The target was a CBS domain-containing protein with the sequence: MEDVFVARLMSTTLHTVTPDTLVEDAAQLILDNNISSVIVVDEDNRLEGILTTTDFVDIVAKSQPKAQTTVERYMTTDVITAGAQDSILSVAESMTEHGFHHMPVVDEEEGVIGMIATSDLAAYLSQTGQLARS

The starting binder was a nanobody (VHH), numbered sequentially along its chain: EVQLVESGGGVVQPGRSLRLSCAASGFTISDYIMHWVRQAPGKGLEWIGNIIVTGFTFNNPSLKSLVTISRDDSTNTLYLQMNSLRAEDTAIYYCARPDISGRSAVFPYWGKGTLVTVSS

Structure prediction before any mutation:
Amino acid sequence: MEDVFVARLMSTTLHTVTPDTLVEDAAQLILDNNISSVIVVDEDNRLEGILTTTDFVDIVAKSQPKAQTTVERYMTTDVITAGAQDSILSVAESMTEHGFHHMPVVDEEEGVIGMIATSDLAAYLSQTGQLARS
Amino acid sequence: EVQLVESGGGVVQPGRSLRLSCAASGFTISDYIMHWVRQAPGKGLEWIGNIIVTGFTFNNPSLKSLVTISRDDSTNTLYLQMNSLRAEDTAIYYCARPDISGRSAVFPYWGKGTLVTVSS
Repeated sequence: MEDVFVARLMSTTLHTVTPDTLVEDAAQLILDNNISSVIVVDEDNRLEGILTTTDFVDIVAKSQPKAQTTVERYMTTDVITAGAQDSILSVAESMTEHGFHHMPVVDEEEGVIGMIATSDLAAYLSQTGQLARS
Repeated sequence: EVQLVESGGGVVQPGRSLRLSCAASGFTISDYIMHWVRQAPGKGLEWIGNIIVTGFTFNNPSLKSLVTISRDDSTNTLYLQMNSLRAEDTAIYYCARPDISGRSAVFPYWGKGTLVTVSS
């Protein structure tokens, strides 16, 4: 079986915000880019958290005023991440076990360098399956 | 038109070094995650590594420090440096570009490949 690594499949088109970004601005970024999550980073590109469309459902469900509230209040801070040299098997297992679809890819020196998602895995398998069948 | 042309292959003795080139045209090489892949006789495709848009490189861990990927933006060329070549490095070497800038899952654009034969 050929090993497949995160660096092989990861996306480097990142959509990031800072902890003090207003949730309405993060929502606009999500809408404008047709994405389901934004990565929260500090000034040094270090991972602070992740904010997803599900978090906005929770924000609305709590019926609190949303004006002037920031991403840091609602972001998930206990984020499971991947390294560029991790196998995609371990990534897929982690996503399945914990029920999430996106993992930031983090480097010790550079901070957040990418994102790997279930859609990346699916696209890879679809291409590989087509080549094997033809 | 997107084109990738590999060169630099040939017959080399074990223990020697070789640098492969991939000349890109029809797009700016630094806008995409570029990959090197190889196929040994009778084997499947093996990913060698890539260089991401920011210039960082990642190698297949099984190849360790034997390979180095680099990019020259002024000549729109991708390079693969291979050191301490072994008989099992005999393969056709391809460069590949994904379909979308900043993504890496699917490679519709491939070169025709360059053959490297490691033989005494």

All structures and changes in binding were computed predictions, and none was measured in the laboratory.

The first design carried p.Phe107Leu in CDR3, and predicted affinity rose. Phe107 had rested against target Arg8. Leu107 kept that contact and added a hydrogen bond from its backbone to target Gln127. The smaller hydrophobic side chain may have let the loop settle closer to the helix bearing Gln127. This variant became the working design.

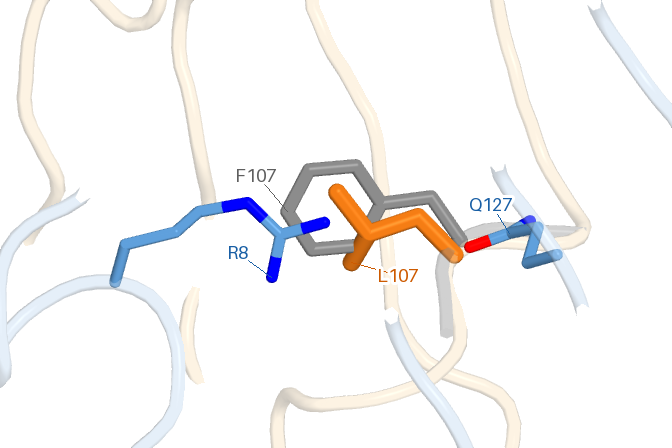
Close-up of p.Phe107Leu, with the old side chain in gray, the new one in orange, and target Arg8 and Gln127 in blue. Here and below, any dashes link polar atoms that lie close in one sampled model; the text goes by what most predictions agree on, which may be fewer bonds.

With p.Phe58Arg in CDR2, predicted binding was far weaker. The Phe58 ring had lain against target Ala7, Met10, Ala84 and Ile113, whereas the arginine variant could not be placed reliably on the target. That nonpolar patch probably offered nothing to compensate for burying a positive charge. Phe58 was retained.

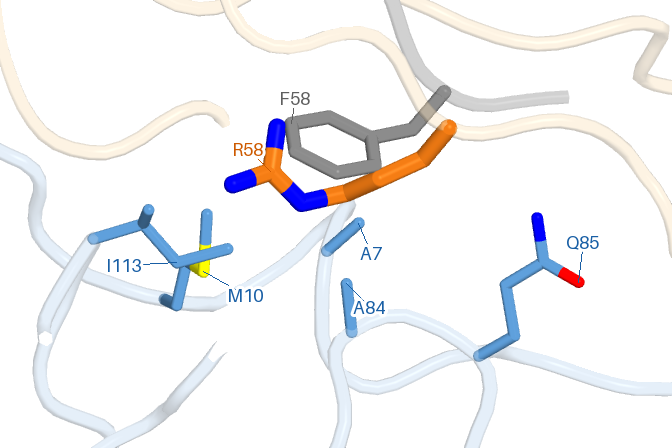
The p.Phe58Arg site with target Ala7, Met10, Ala84, Gln85 and Ile113.

The CDR3 mutation p.Ala105Asp ranked far lower than the working design. Ala105 had sat against target Asp120, and no dependable binding pose emerged after the substitution. A carboxylate here would face another negative charge at short range, making repulsion a likely cause, perhaps compounded by the extra bulk. Alanine was kept.

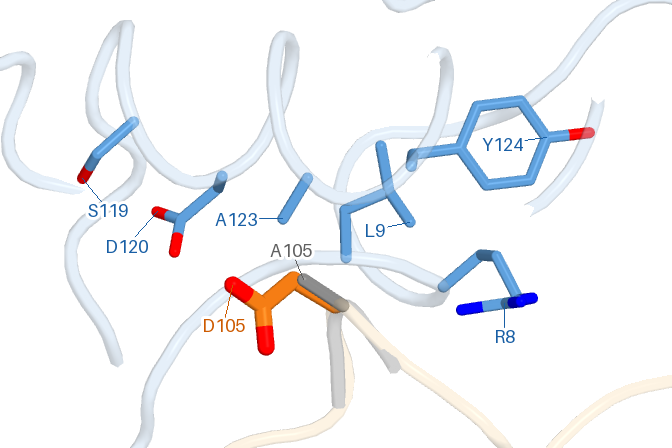
The p.Ala105Asp site with target Arg8, Leu9, Ser119, Asp120, Ala123 and Tyr124.

Introducing p.Asn59Asp into CDR2 left predicted affinity essentially unchanged. Both asparagine and aspartate hydrogen-bonded to target Gln85 through the binder's backbone. Because that bond did not involve the side chain, an acid of similar shape could apparently stand in for the amide. The mutation was not carried forward.

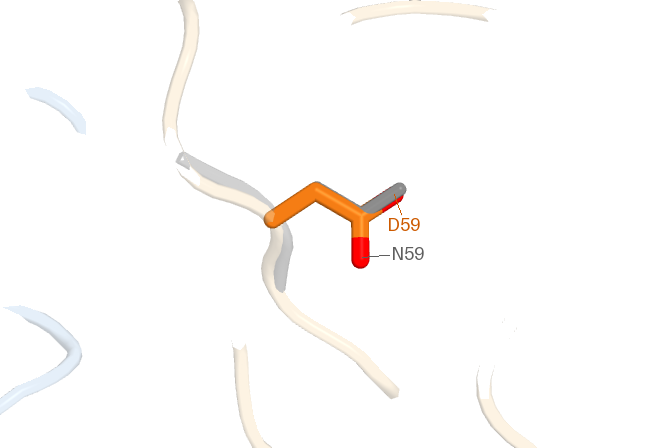
The p.Asn59Asp site, with no target residue near enough to be drawn.

A design with p.Asn50Ile in CDR2 was predicted to bind much more weakly. Asn50 had hydrogen-bonded to the backbone of target Ala7, while Ile50 could only pack against that residue. Binder Ser104 gained a hydrogen bond to the backbone of target Arg8, but this did not make up the difference. The target's main chain at Ala7 seemed to need a polar partner, and Asn50 stayed.

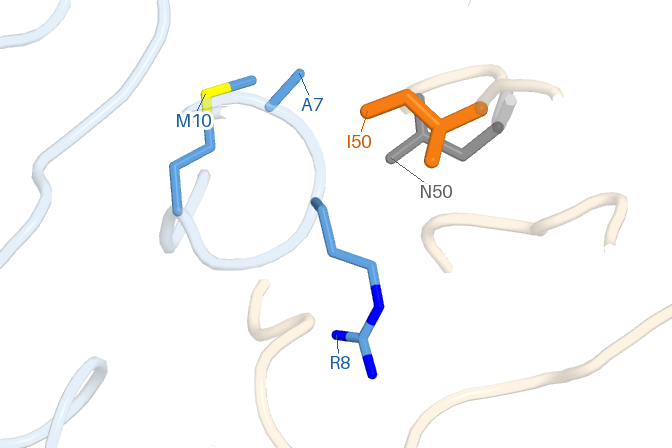
View of p.Asn50Ile beside target Ala7, Arg8 and Met10.

Predicted affinity fell sharply with p.Leu107Ile in CDR3. Leu107 had combined packing against target Arg8 with a backbone hydrogen bond to target Gln127, but the isoleucine variant yielded no trustworthy arrangement of the complex. Since the two side chains are hydrophobic isomers, shape was the probable cause: isoleucine branches next to the backbone and may have distorted the loop. Leu107 was retained.

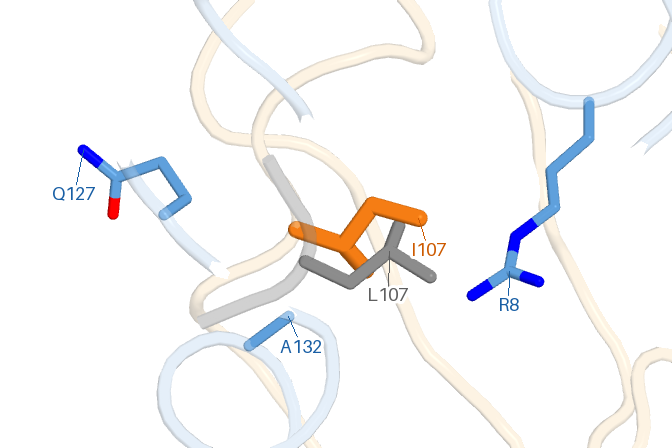
View of p.Leu107Ile beside target Arg8, Gln127 and Ala132.

The next design, p.Ser104Tyr in CDR3, ranked far lower. Ser104 had made a backbone hydrogen bond to target Arg8 and touched target Leu9. With tyrosine, the binder's position was too uncertain for contacts to be assigned. The loop ran close to the target helix here and probably had no room for an aromatic ring. The mutation was discarded.

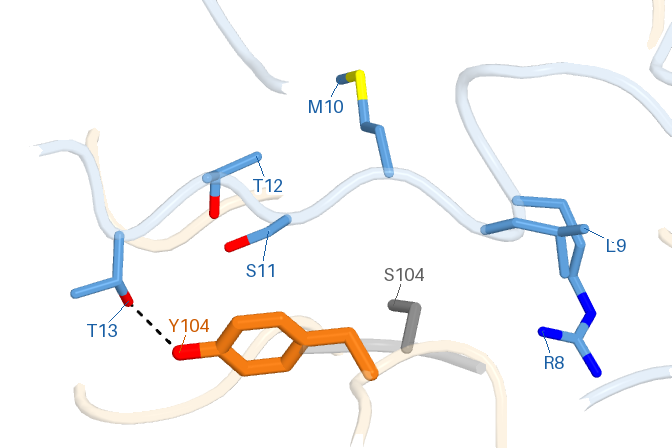
The p.Ser104Tyr site alongside the target segment from Arg8 to Thr13.

For p.Ala105Gly in CDR3, predicted binding was much weaker. The packing of Ala105 against target Asp120 gave way to a backbone hydrogen bond from Gly105 to target Arg8. Elsewhere in the binder, Ser104 lost its backbone bond to Arg8, and Gly102 gained one to target Thr13. Removing the methyl group may have both left a gap and loosened the loop. Taken with the aspartate variant, this suggested a need for a small, uncharged side chain, and Ala105 remained.

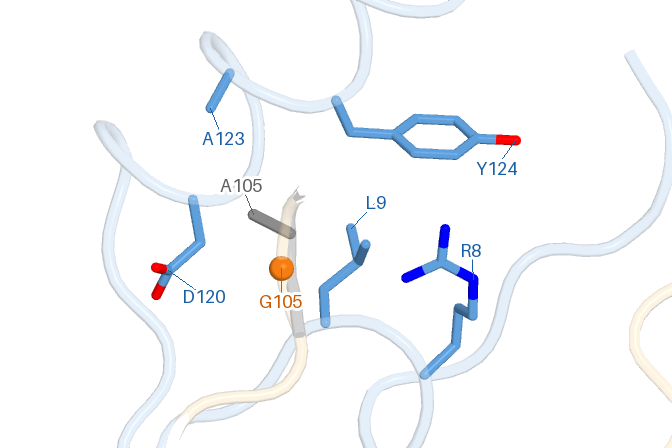
View of p.Ala105Gly with target Arg8, Leu9, Asp120, Ala123 and Tyr124.

The CDR2 mutation p.Phe56Leu gave a design predicted to bind more tightly. Both side chains lay against target Glu110, so the contacts alone did not explain the difference. Leucine may simply have fitted better along the aliphatic part of that loop residue. The mutation joined p.Phe107Leu in the working design.

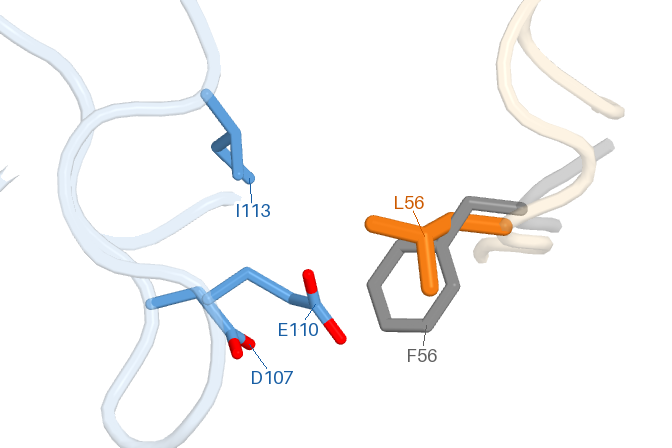
The p.Phe56Leu site with target Asp107, Glu110 and Ile113.

With p.Val106Asn in CDR3, predicted affinity was lower. Val106 had only grazed target Ala123 and Gln127, and Asn106 formed a hydrogen bond to Gln127. Binder Ile52, Arg103 and Ala105 gained contacts with target Ile113, Ser119 and Ala123, respectively. However, binder Asn60 and Pro61 lost their respective packing against target Phe5 and Gln85, and binder Gly102 lost its backbone bond to target Ser11. The new hydrogen bond thus appeared to come with an unfavorable shift across the interface. Valine was kept.

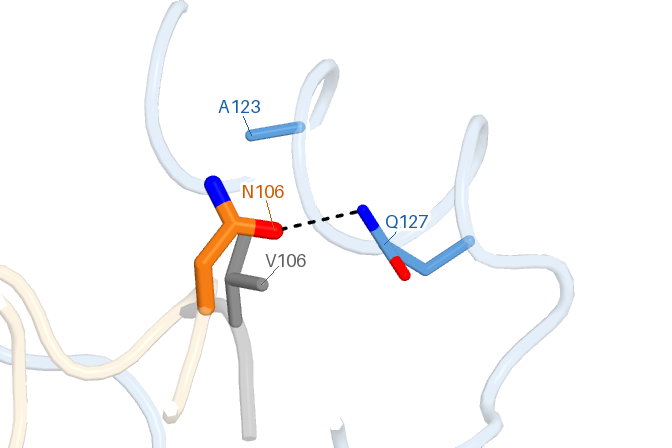
View of p.Val106Asn beside target Ala123 and Gln127.

Predicted binding was weaker after p.Gly102Arg in CDR3. The Gly102 backbone had hydrogen-bonded to target Ser11 and to the main chain of target Thr12 and Thr13, whereas Arg102 made no persistent contact. The loop also rearranged: binder Ala105 took over the contacts of Ser104 with target Arg8 and Leu9, and binder Arg103 met target Ser119. Glycine, which was retained, probably allowed the two backbones to approach more closely than a large residue could.

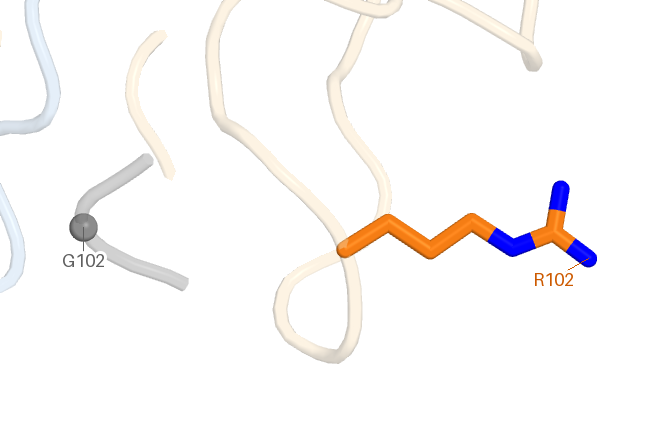
The p.Gly102Arg site, with the previous binder laid onto the new pose and no target residue near enough to be drawn.

The design bearing p.Leu107Gln in CDR3 had much lower predicted affinity. Gln107 only brushed target Arg8 and Gln127, without leucine's packing or backbone hydrogen bond. Binder Ser104 also switched from bonding to Arg8 through its own backbone to bonding through its side chain. Alongside the phenylalanine and isoleucine variants, this implied that both the nonpolar character and the shape of leucine mattered. Leu107 stayed.

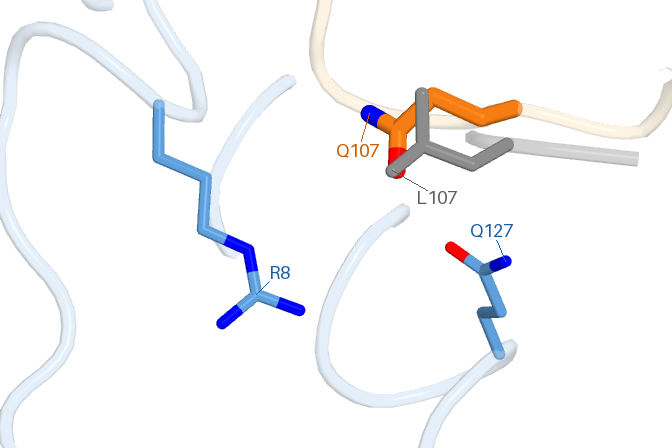
The p.Leu107Gln site with target Arg8 and Gln127.

When p.Leu56Asp was introduced into CDR2, predicted affinity fell. Leu56 had offered a neutral surface to target Glu110, while Asp56 brought a negative charge close to that residue's carboxylate. Repulsion between the acids was the simplest explanation, and the working design kept leucine.

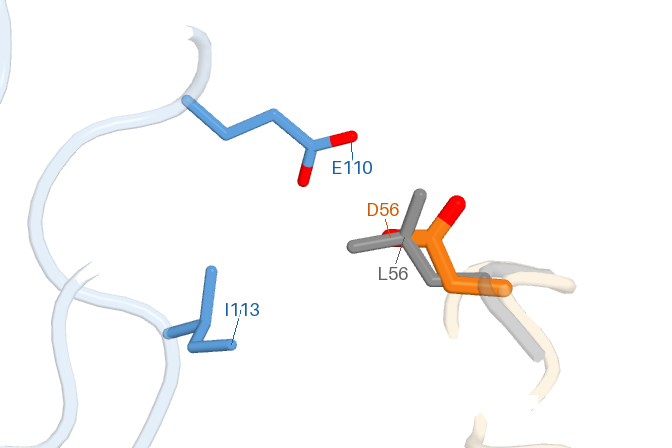
View of p.Leu56Asp beside target Glu110 and Ile113.

The CDR3 mutation p.Val106Leu ranked about level with the working design. The longer side chain turned valine's glancing contacts with target Ala123 and Gln127 into fuller packing, without a predicted benefit. This position appeared to accept either aliphatic residue more readily than the polar asparagine. Val106 was left in place.

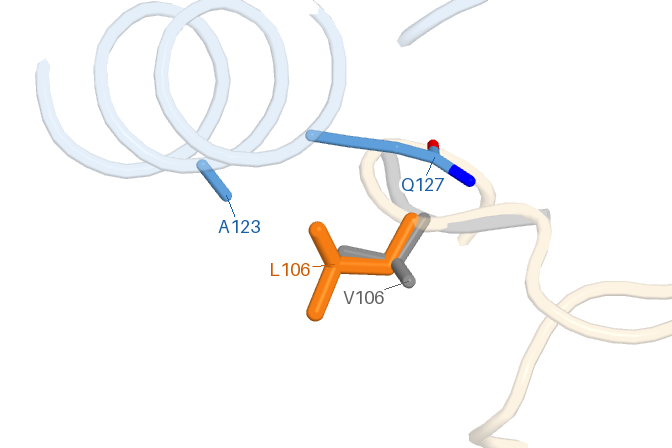
The p.Val106Leu site with target Ala123 and Gln127.

In CDR1, p.Ile33Tyr made predicted binding far weaker. Ile33 had packed against target Thr12. Tyr33 did so too, adding hydrogen bonds to the Thr12 side chain and to the target backbone at Met10 and Thr12. Binder Ser104 also gained a bond to the backbone of target Arg8, but binder Ile52 lost contact with Thr12. These changes did not readily explain so large a drop, although the ring may have crowded its neighbors. Ile33 was retained.

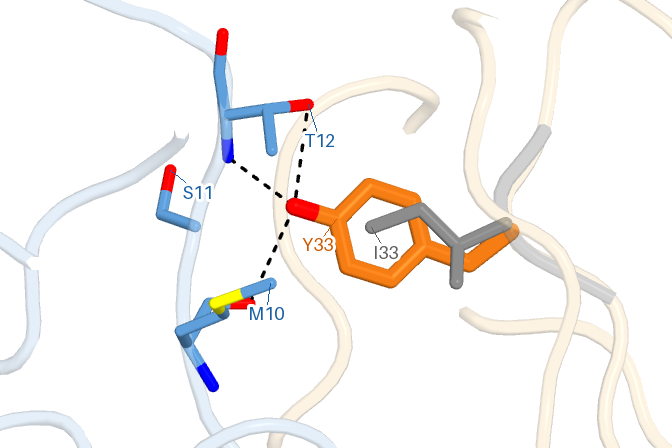
View of p.Ile33Tyr beside target Met10, Ser11 and Thr12.

Predicted affinity held roughly steady with p.Ser104Gly in CDR3. Gly104 preserved the backbone hydrogen bond to target Arg8 but lacked serine's packing against target Leu9, while binder Ala105 gained a backbone bond to Arg8. Position 104 therefore seemed to act mainly through its main chain, tolerating the loss of a side chain but not the bulk of tyrosine. The mutation was not adopted.

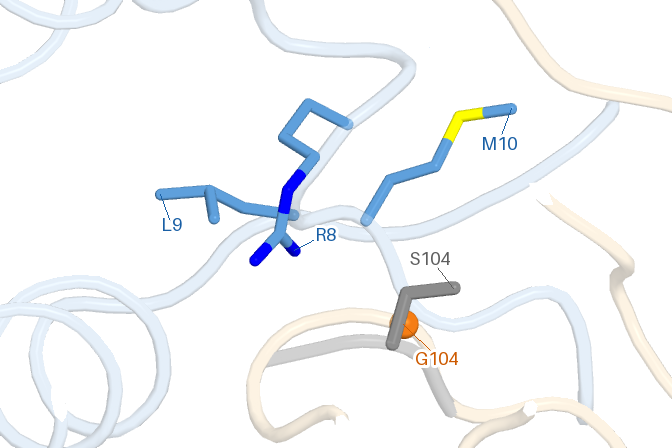
The p.Ser104Gly site with target Arg8, Leu9 and Met10.

With p.Val53Glu in CDR2, predicted binding was stronger. Val53 had made no lasting contact with the target, whereas Glu53 hydrogen-bonded to target Thr12. The longer, polar side chain presumably reached this loop residue without displacing binder Ile33 and Ile52, which still packed against it. The mutation was added to the working design.

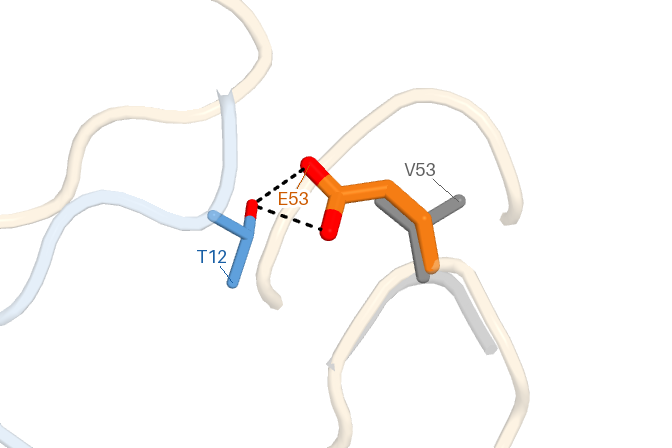
View of p.Val53Glu beside target Thr12.

A design carrying p.His35Tyr in CDR1 ranked far lower. His35 had rested against target Arg8, and Tyr35 kept that contact while hydrogen-bonding to the Arg8 backbone. Binder Ser104 gained bonds to the target backbone at Leu9 and Met10, but framework residues Asn60 and Pro61 lost their respective contacts with target Phe5 and Gln85. The larger ring may have tilted the nanobody, lifting its framework away from the target. His35 was kept.

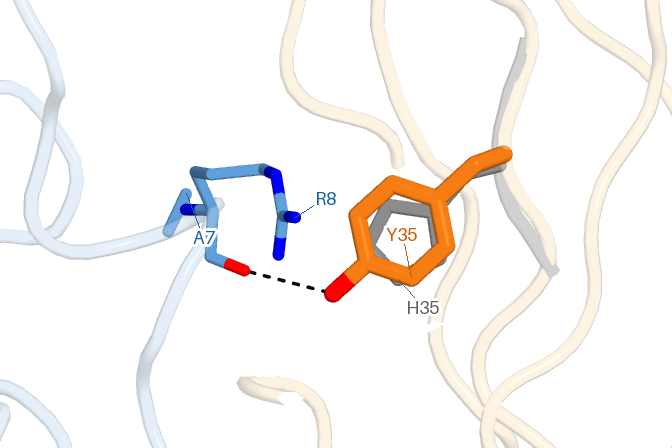
The p.His35Tyr site with target Ala7 and Arg8.

The best design overall carried p.Val53Glu + p.Phe56Leu + p.Phe107Leu. It ranked far higher than the starting nanobody, and its interface was predicted with confidence. Its sequence was: EVQLVESGGGVVQPGRSLRLSCAASGFTISDYIMHWVRQAPGKGLEWIGNIIETGLTFNNPSLKSLVTISRDDSTNTLYLQMNSLRAEDTAIYYCARPDISGRSAVLPYWGKGTLVTVSS

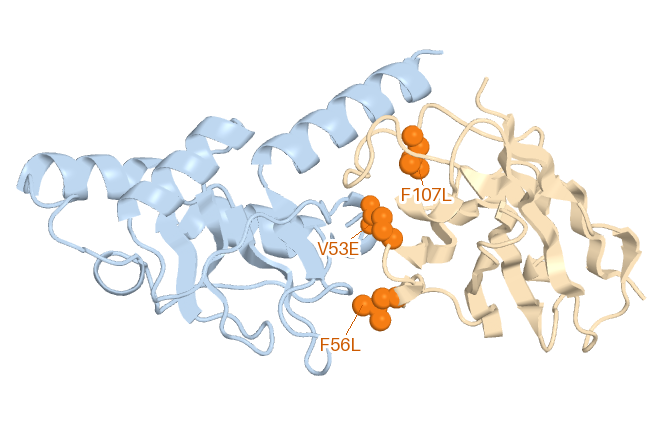
The whole final complex, with the target in pale blue, the binder in pale orange, and side chains that differ from the start as orange spheres.

Taken together, the predictions favored a binder that closely followed the target segment from Phe5 to Thr13. Binder Phe58 covered the nonpolar patch of target Ala7, Met10, Ala84 and Ile113, and binder Asn50 gave the Ala7 backbone a polar partner. Binder His35 and Trp47 lay against target Arg8, and framework residues Trp47, Asn60 and Pro61, none of which was varied, covered target Phe5. Target Thr12 was best served by aliphatic packing from binder Ile33 and Ile52, with a hydrogen bond from Glu53. Leucine was preferred at binder position 56, opposite target Glu110, and at position 107, next to target Arg8 and Gln127. Elsewhere in CDR3, the predictions favored glycine at 102, a small residue at 104, alanine at 105 and an aliphatic residue at 106, while Arg103 formed a salt bridge with target Asp120 in the final model.

The predictions disfavored acids facing target Glu110 or Asp120, a charge on the nonpolar patch, and larger side chains at binder positions 33, 35, 102 and 104. Extra hydrogen bonds were no guarantee of higher predicted affinity: designs that gained them while losing established contacts generally ranked lower, whereas the favored mutations preserved the existing fit.